The target was an ATP-binding protein, or possibly one domain of it: MRLFDGPLDLSWRHCATTSDFLADLFALRFQSSRNDYMEVRHSIGYLVNELIENAVKFRAPGEIVIEASMDSECFKLKVSNDVDGENASEFQSLLADITVGDPKDLLIQRIEANAANPDMTGSGLGLLTLMSDYGARLAWIFSPADESDRICLETYASIPISQTHN

The starting binder was a nanobody, numbered sequentially along its chain: QVQLVESGGGLVQAGGSLRLSCAASGSSISKYNMGWYRQAPGKQRELVAVITTLGITAYADSVEGRSTISSDNAKNTVYLQLSSLKPEDTAVYYCNANRAFGAPLDWPESYWGQGTQVTVSS

Co-folded model of the target and the binder:
């Protein structure tokens, strides 16, 4: 799936529509169990929405490429977008804060910091929630793009699919 | 493939300073997030400092204000300067190179050096 800036800029509504589509599509494999369907749909929807929101927030002009797949064990997502040097540096500062240590502890610390300083909101809490509460494994790779002021950001994610016995 | 060799460890008096070096070969350090970790006997490995591919630095609370991580791409070497050393800083210090932030499932090599011993006497 490829998302482009059209005549109207990408918005949070485009993120929600994309996440709902992918969640509905991939949760179809669990139609025989309403509880499994609803759990998988929620988990995929939350993951896709958080990662696309980050891609939109930090993007340079260009496309956002979304690759999704599911096997018997995991839902996997890859989001690729270009970022400029300033946004890449800001995002690397966030990642340096949230990828070292226990995600549960970091989530609590960040919630407390946000209560003390309302300017600290958004993507950091969502990413920590994914890692601590959804069992998500997340990875980010920054590579030089063809243009000197552009950096290619690849975001990899997987979440385990519930193996609940009915 | 990246090979990492640490040097500059040794015995130092409390309050002293030390500069650790990590020489890399096989690939440019500019492709990696470079980090220093340490492990005291009977303890888990802990982060000391990291410098990202874009030059963003981060430090553990235990060394913030008395440590500096830096890189020299021409020499393909990363440095850790420690000052105001304490007996608690006694550990084996390891250099690390990692292409990614986070914990990728099928992704890529994290490379480690052999470590260099730092011992701080009172």
């Amino acid at each position: 799936m490829r998302l482009f800036d059209g005549p109207l800029d990408l918005s949070w509504r485009h993120c929600a529509t994309t996440s709902d589509f992918l969640a509905d599509l991939f949760a179809l494999r669990f139609q025989s169990s309403r509880n499994d369907y609803m759990e998988v749909r929620h988990s995929i929807g939350y993951l896709v929405n958080e990662l696309i929101e980050n891609a939109v927030k930090f993007r340079a002009p260009g496309e956002i490429v979304i690759e999704a797949s599911m096997d018997s064990e995991c839902f996997k997502l890859k989001v690729s977008n270009d970022v400029d040097g300033e946004n890449a540096s800001e995002f690397q500062s966030l990642l340096a804060d949230i990828t070292v240590g226990d995600p549960k502890d970091l989530l609590i610390q960040r919630i407390e910091a946000n209560a003390a300083n309302p300017d600290m909101t958004g993507s950091g809490l969502g990413l920590l929630t994914l890692m601590s509460d959804y069992g998500a494994r997340l990875a980010w790779i920054f590579s030089p793009a063809d243009e000197s002021d552009r950096i290619c950001l690849e975001t990899y994610a997987s979440i385990p699919i519930s193996q609940t016995h009915n | 493939q990246v090979q990492l060799v640490e040097s500059g460890g040794g015995l130092v008096q409390a309050g002293g300073s030390l500069r650790l070096s990590c020489a890399a070969s096989g690939s440019s350090i500019s492709k990696y997030n470079m980090g220093w970790y340490r492990q005291a006997p009977g303890k888990q490995r802990e982060l000391v400092a990291v410098i990202t591919t874009l030059g963003i630095t981060a430090y553990a609370d235990s060394v913030e204000g008395r440590s500096t991580i830096s890189s020299d791409n021409a020499k393909n070497t990363v440095y850790l300067q420690l000052s105001s050393l304490k007996p608690e800083d006694t550990a084996v210090y390891y250099c690390n190179a990692n292409r990614a932030f986070g914990a990728p499932l099928d992704w890529p090599e994290s490379y480690w050096g052999q470590g260099t011993q730092v011992t701080v006497s009172s």

All structures and outcomes here came from computational prediction, and none was confirmed by experiment.

## Design 1: R99Y+A103Y

In predicted binding, the R99Y+A103Y variant underperformed the starting nanobody, which remained the current lead. Both substitutions lay in the CDR3 loop. Tyr99 only grazed the target, as the arginine had. Tyr103 reached further than alanine, resting against the target's Pro103 and Met131 and hydrogen-bonding to the backbones of Gly101 and Leu138. These added contacts did not explain the decline.

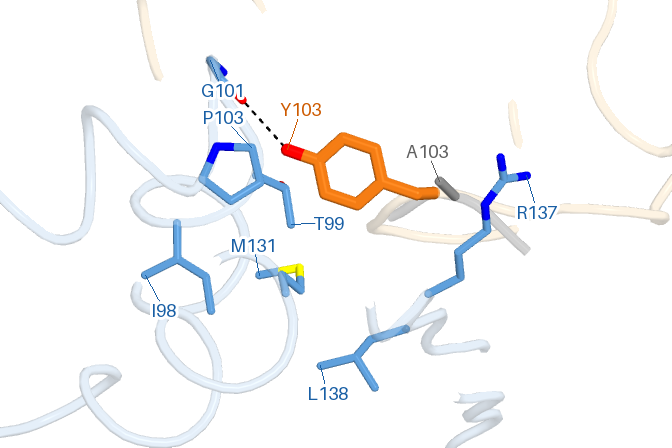
A103Y near target Gly101, Pro103, Met131 and Leu138, with the old side chain gray, the new one orange and target residues blue. Dashes in these pictures mark polar contacts in a single prediction; the text follows the consensus of the predictions, so the two can differ.

## Design 2: L54G+P104G

For L54G+P104G, the model expected binding to fall sharply. Leu54 in CDR2 had nestled against target Ala88, Gln92 and Ile151. The nanobody now docked differently, with backbone hydrogen bonds from Gly54 to target Asp133 and from Gly104 in CDR3 to target Gly122. Losing the leucine may have removed a hydrophobic anchor.

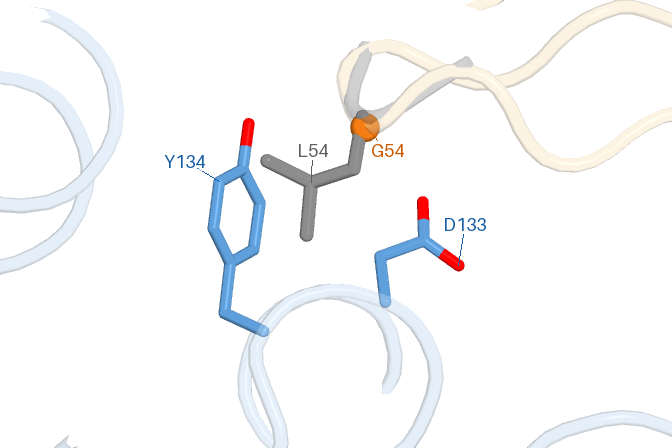
L54G near target Asp133 and Tyr134, with the old binder laid onto the new pose.

## Design 3: F101Y+G102P

Binding after F101Y+G102P was predicted to be far weaker, and the nanobody could not be placed reliably. Phe101 in CDR3 had contacted target Gln92, Leu95, Trp140 and Phe142 while pairing its backbone with that of Trp140. Tyrosine's hydroxyl may have suited this largely nonpolar site poorly, or proline may have distorted the adjoining backbone.

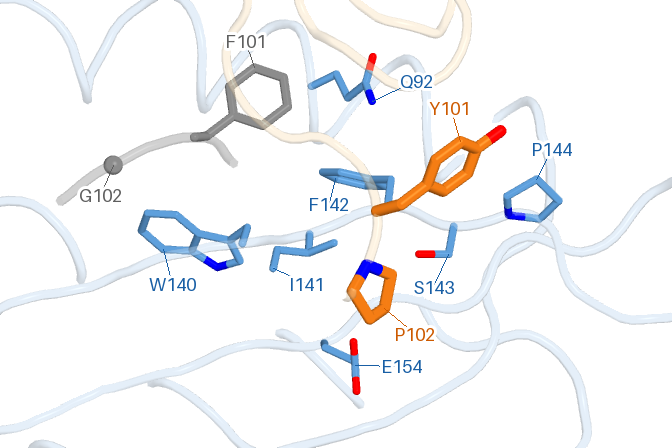
F101Y+G102P laid onto the earlier pose, near target Gln92, Trp140 and Phe142.

## Design 4: I56P+G102L

The I56P+G102L variant outperformed the current lead in predicted binding and replaced it. Where Gly102 had offered almost no contact, Leu102 met target Ile98, Thr99 and Trp140. Pro56 in CDR2 kept the isoleucine's contact with target Ser93 and added Gln92. The binder's Leu47, Val50 and Leu54 also picked up target Thr99, Ala96 and Ser89, respectively. Extra hydrophobic burial, a stiffer CDR2 or both could have helped.

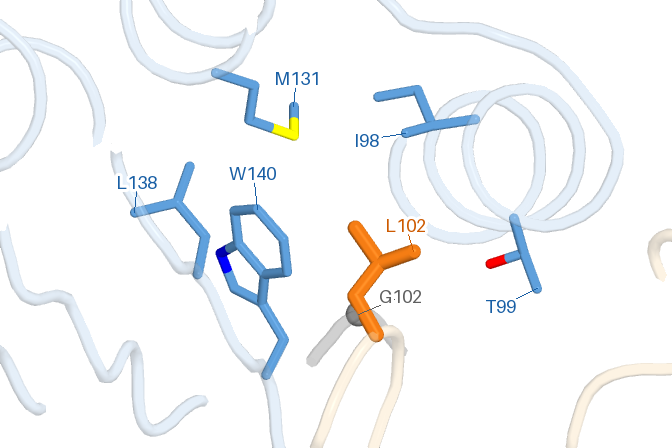
G102L beside target Ile98, Thr99 and Trp140.

## Design 5: T53P+L54F+L102K

For T53P+L54F+L102K, the model expected a steep drop in binding and found no convincing placement. The binder's Thr53 and the backbone of Leu54 had both hydrogen-bonded to target Gln92. Proline lacks threonine's hydroxyl and backbone NH, and lysine brought a charge where Leu102 had met target Ile98 and Trp140. Either was a plausible cause, but neither was isolated.

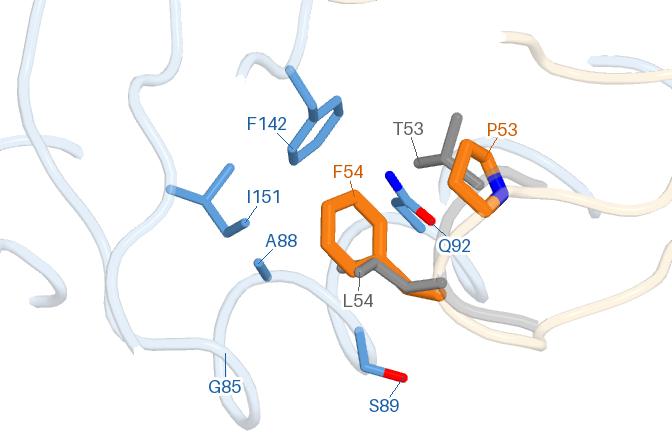
T53P+L54F laid onto the earlier pose, near target Ala88, Gln92 and Ile151.

## Design 6: L54G+L102G

Computed binding after L54G+L102G was much weaker. Gly54 kept the backbone hydrogen bond to target Gln92 but lost the leucine's packing, and Gly102 gave up target Ile98, Thr99 and Trp140. The binder's Thr52 also lost its hydrogen bond to Gln92. The surviving backbone bond apparently could not make up for the missing nonpolar side chains.

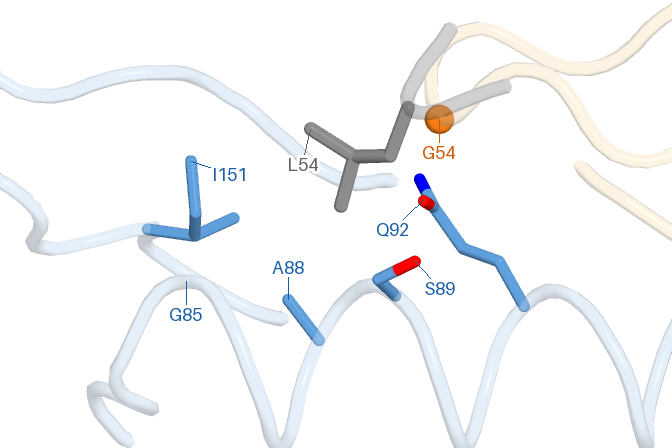
L54G beside target Ala88, Ser89, Gln92 and Ile151.

## Design 7: T53D+Y59F

The T53D+Y59F variant's predicted binding roughly paralleled that of the current lead, so neither CDR2 substitution was kept. Asp53 hydrogen-bonded to target Gln92 as threonine had, and Phe59, like tyrosine, only brushed target Val100. This suggested that another small polar residue could serve at position 53.

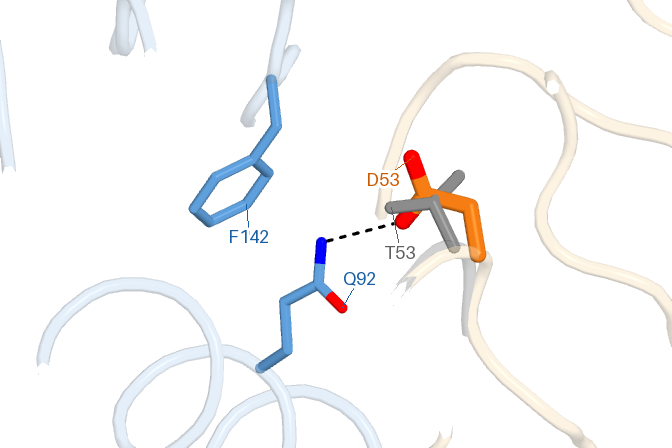
T53D beside target Gln92 and Phe142.

## Design 8: T52E+L54M

For T52E+L54M, binding was expected to fall a long way, and no dependable pose emerged. Thr52 in CDR2 had both touched and hydrogen-bonded to target Gln92. A longer, charged glutamate may not have fitted there, although exchanging the branched Leu54 for flexible methionine could also have contributed.

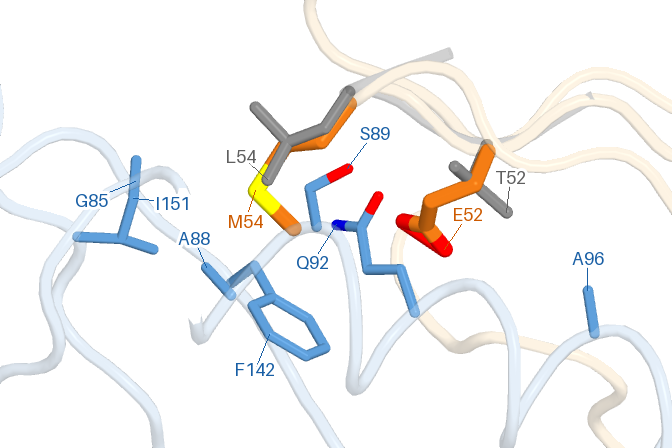
T52E+L54M laid onto the earlier pose, near target Ala88, Gln92 and Ala96.

## Design 9: P56Y+P104Y

Binding after P56Y+P104Y was modelled as far weaker. Tyr56 lay along target Ser93, Ala96 and Asp97, hydrogen-bonding to the last, and Tyr104 reached target Arg137 and Leu138. However, the binder's Leu47, Val50 and Thr52 lost their packing against target Thr99, Ala96 and Gln92. The large rings may have won their own contacts at the expense of a close fit along this helix.

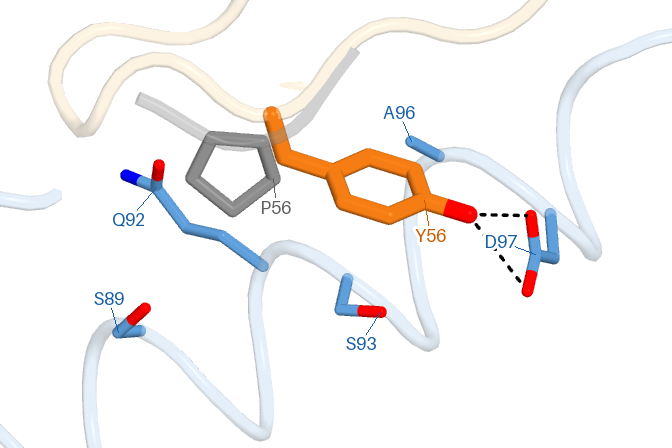
P56Y beside target Ser93, Ala96 and Asp97.

## Design 10: A58Y+F101M

The A58Y+F101M variant underperformed the current lead in predicted binding by a wide margin. Ala58 in CDR2 had sat against target Ala96 and Val100, whereas Tyr58 left Val100 and extended to Gln92 and Ser93. Met101 kept the backbone bond to target Trp140 but no longer packed against it. The binder's Leu47 and Val50 lost contacts too, suggesting that bulk at position 58 may have wedged the surfaces apart.

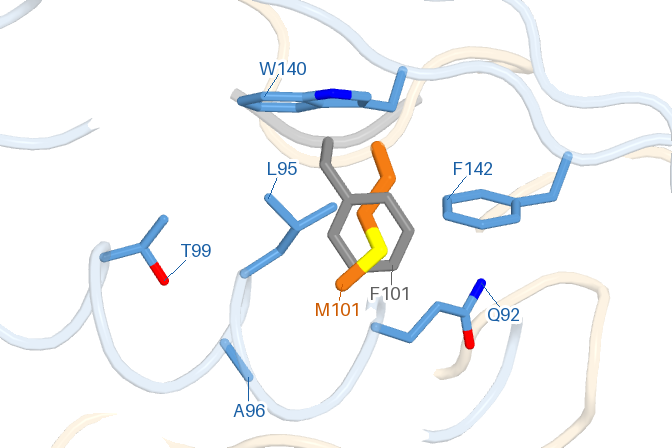
F101M among target Gln92, Leu95, Trp140 and Phe142.

## Design 11: V50I+L54F+R99K

For V50I+L54F+R99K, the model expected binding to hold about level, and the current lead stayed. Ile50 kept valine's contact with target Ala96, while Phe54 covered the leucine's patch and added target Gly85. Lys99 lost the arginine's hydrogen bond to target Ser143. Position 54 seemed to tolerate a larger hydrophobic group, though gains and losses could have cancelled.

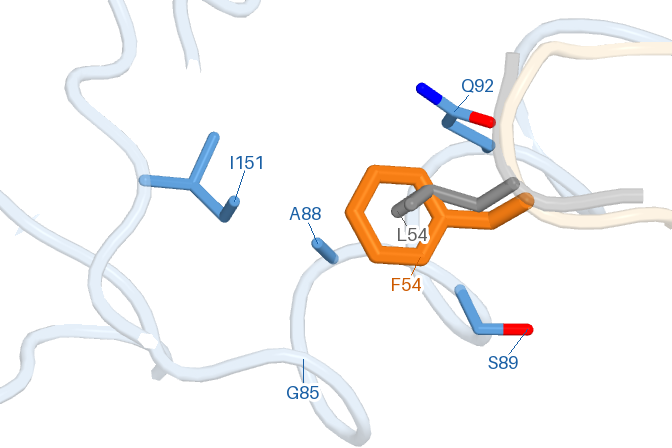
L54F beside target Gly85, Ala88, Gln92 and Ile151.

## Design 12: A100P+F101Y

Predicted binding after A100P+F101Y was much weaker, with no trustworthy docking arrangement. The binder's Ala100 had touched target Ile141, right beside the backbone pairing between Phe101 and target Trp140. As in Design 3, Tyr101 arrived with a neighbouring proline, so a poorly accommodated hydroxyl could not be distinguished from a distorted loop.

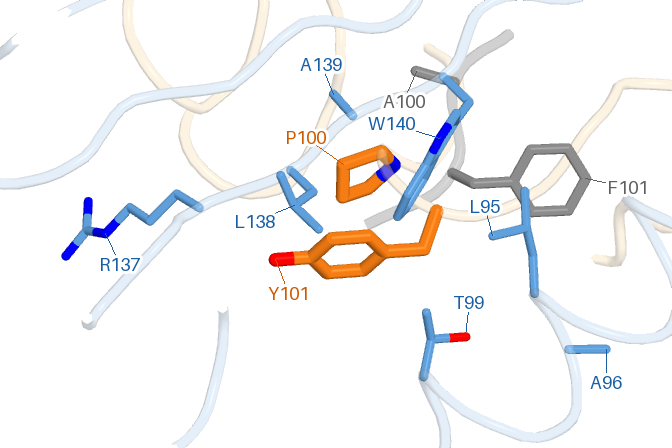
A100P+F101Y near target Leu95, Leu138, Ala139 and Trp140.

## Design 13: Y59V+F101W

The Y59V+F101W variant's modelled binding fell short of the current lead's. Position 59 remained at the margin of the interface. Trp101 kept the backbone bond to target Trp140 but traded Gln92 and Phe142 for Ala96 and Thr99, hydrogen-bonding to Thr99 and the Leu95 backbone. The binder's Val50 lost target Ala96. The indole was perhaps too large to sit where phenylalanine had.

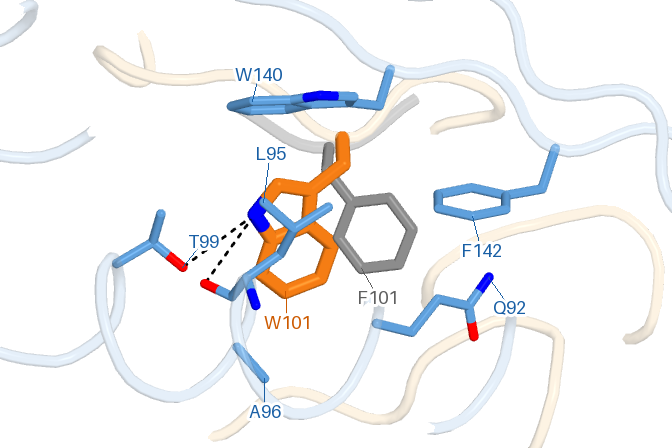
F101W among target Leu95, Ala96, Thr99 and Trp140.

## Design 14: A58I+L102W

For A58I+L102W, the model expected a large loss of binding. Ile58 retained target Ala96 but lost Val100, while Trp102 left target Ile98 and spread onto Leu95, Ala96 and Val100. As in Design 10, the binder's Leu47 and Val50 lost their contacts, consistent with crowding by one or both larger side chains.

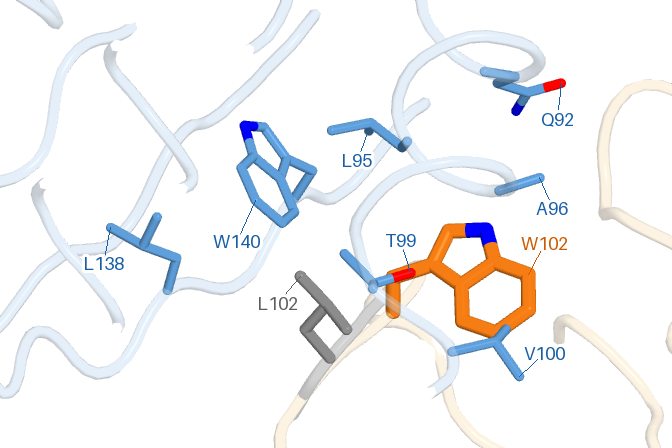
L102W beside target Leu95, Thr99, Val100 and Trp140.

## Design 15: A58G+F101I+L105Y

Binding after A58G+F101I+L105Y was predicted to be stronger, making this the current lead. Gly58 only skimmed target Ala96 and Val100. Ile101 preserved contact with target Gln92, Leu95 and Phe142 and the backbone bond to Trp140. Tyr105 in CDR3 lightly touched target Arg137, where leucine had made no lasting contact. Smaller residues at 58 and 101 may have eased the fit, but the contacts gave no clear explanation.

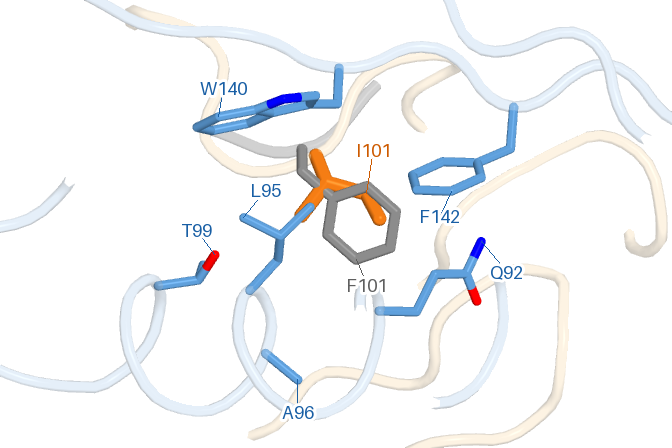
F101I among target Gln92, Leu95, Trp140 and Phe142.

## Design 16: P104G+W107D

The P104G+W107D variant surpassed the current lead in predicted binding and was carried forward. Gly104 gave up proline's packing against target Arg137, and Asp107 abandoned the tryptophan's contacts with target Ala139, Ile141 and Tyr156. In exchange, the binder's Ala103 settled against target Leu138, and Tyr105 against target Tyr156 and Ala157. Glycine's flexibility, the room vacated by tryptophan or both may have let CDR3 rearrange along the target's strands.

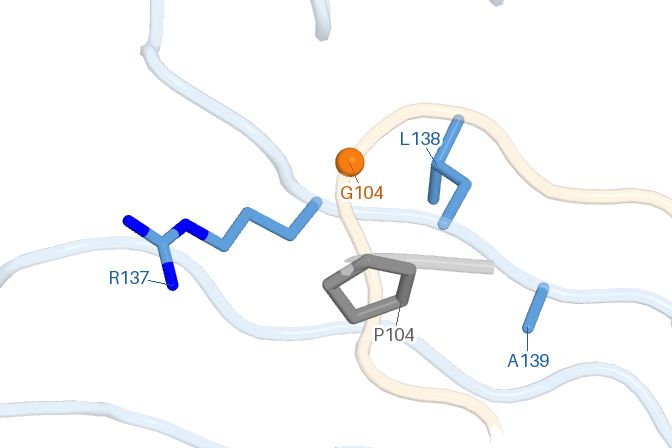
P104G beside target Arg137, Leu138 and Ala139.

## The resulting nanobody

Design 16 was the best overall, with a confidently modelled interface and far better predicted binding than the start. It carried I56P+A58G+F101I+G102L+P104G+L105Y+W107D.

Its sequence was: QVQLVESGGGLVQAGGSLRLSCAASGSSISKYNMGWYRQAPGKQRELVAVITTLGPTGYADSVEGRSTISSDNAKNTVYLQLSSLKPEDTAVYYCNANRAILAGYDDPESYWGQGTQVTVSS

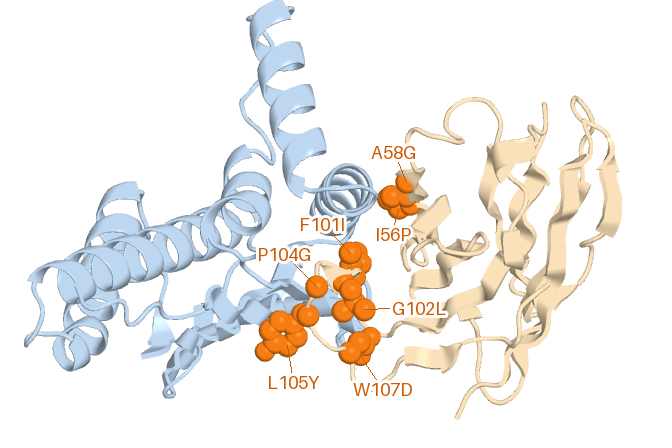
The whole final complex, with the target pale blue, the binder pale orange and side chains that differ from the start as orange spheres.

## What the predictions favored

On the target's helix, the predictions favored a CDR2 gathered around Gln92. Small polar residues at binder positions 52 and 53 supplied hydrogen bonds, Pro56 lay close by, and leucine or phenylalanine at 54 covered target Ala88 and Ile151. From the final framework, Leu47 touched target Val100 and Asp61 hydrogen-bonded to target Gln109.

Along the strands, they favored backbone pairing from binder positions 101 and 103 to target Trp140 and Leu138, with isoleucine or phenylalanine at 101 against target Leu95 and Phe142. Arg99 added hydrogen bonds, alanines at 100 and 103 fitted closely, and Tyr105 covered the patch around target Tyr156. Leu102 arrived with an improvement, though it was not among the final design's main contacts.

The predictions disfavored designs with glycine at 54, glutamate at 52, bulky residues at 56 or 58, tyrosine or tryptophan at 101, or proline at 53, 100 or 102. Each came with other substitutions, so these warnings remained inferences. The broadest was to avoid large side chains that gained contacts of their own while loosening the fit along the target's helix.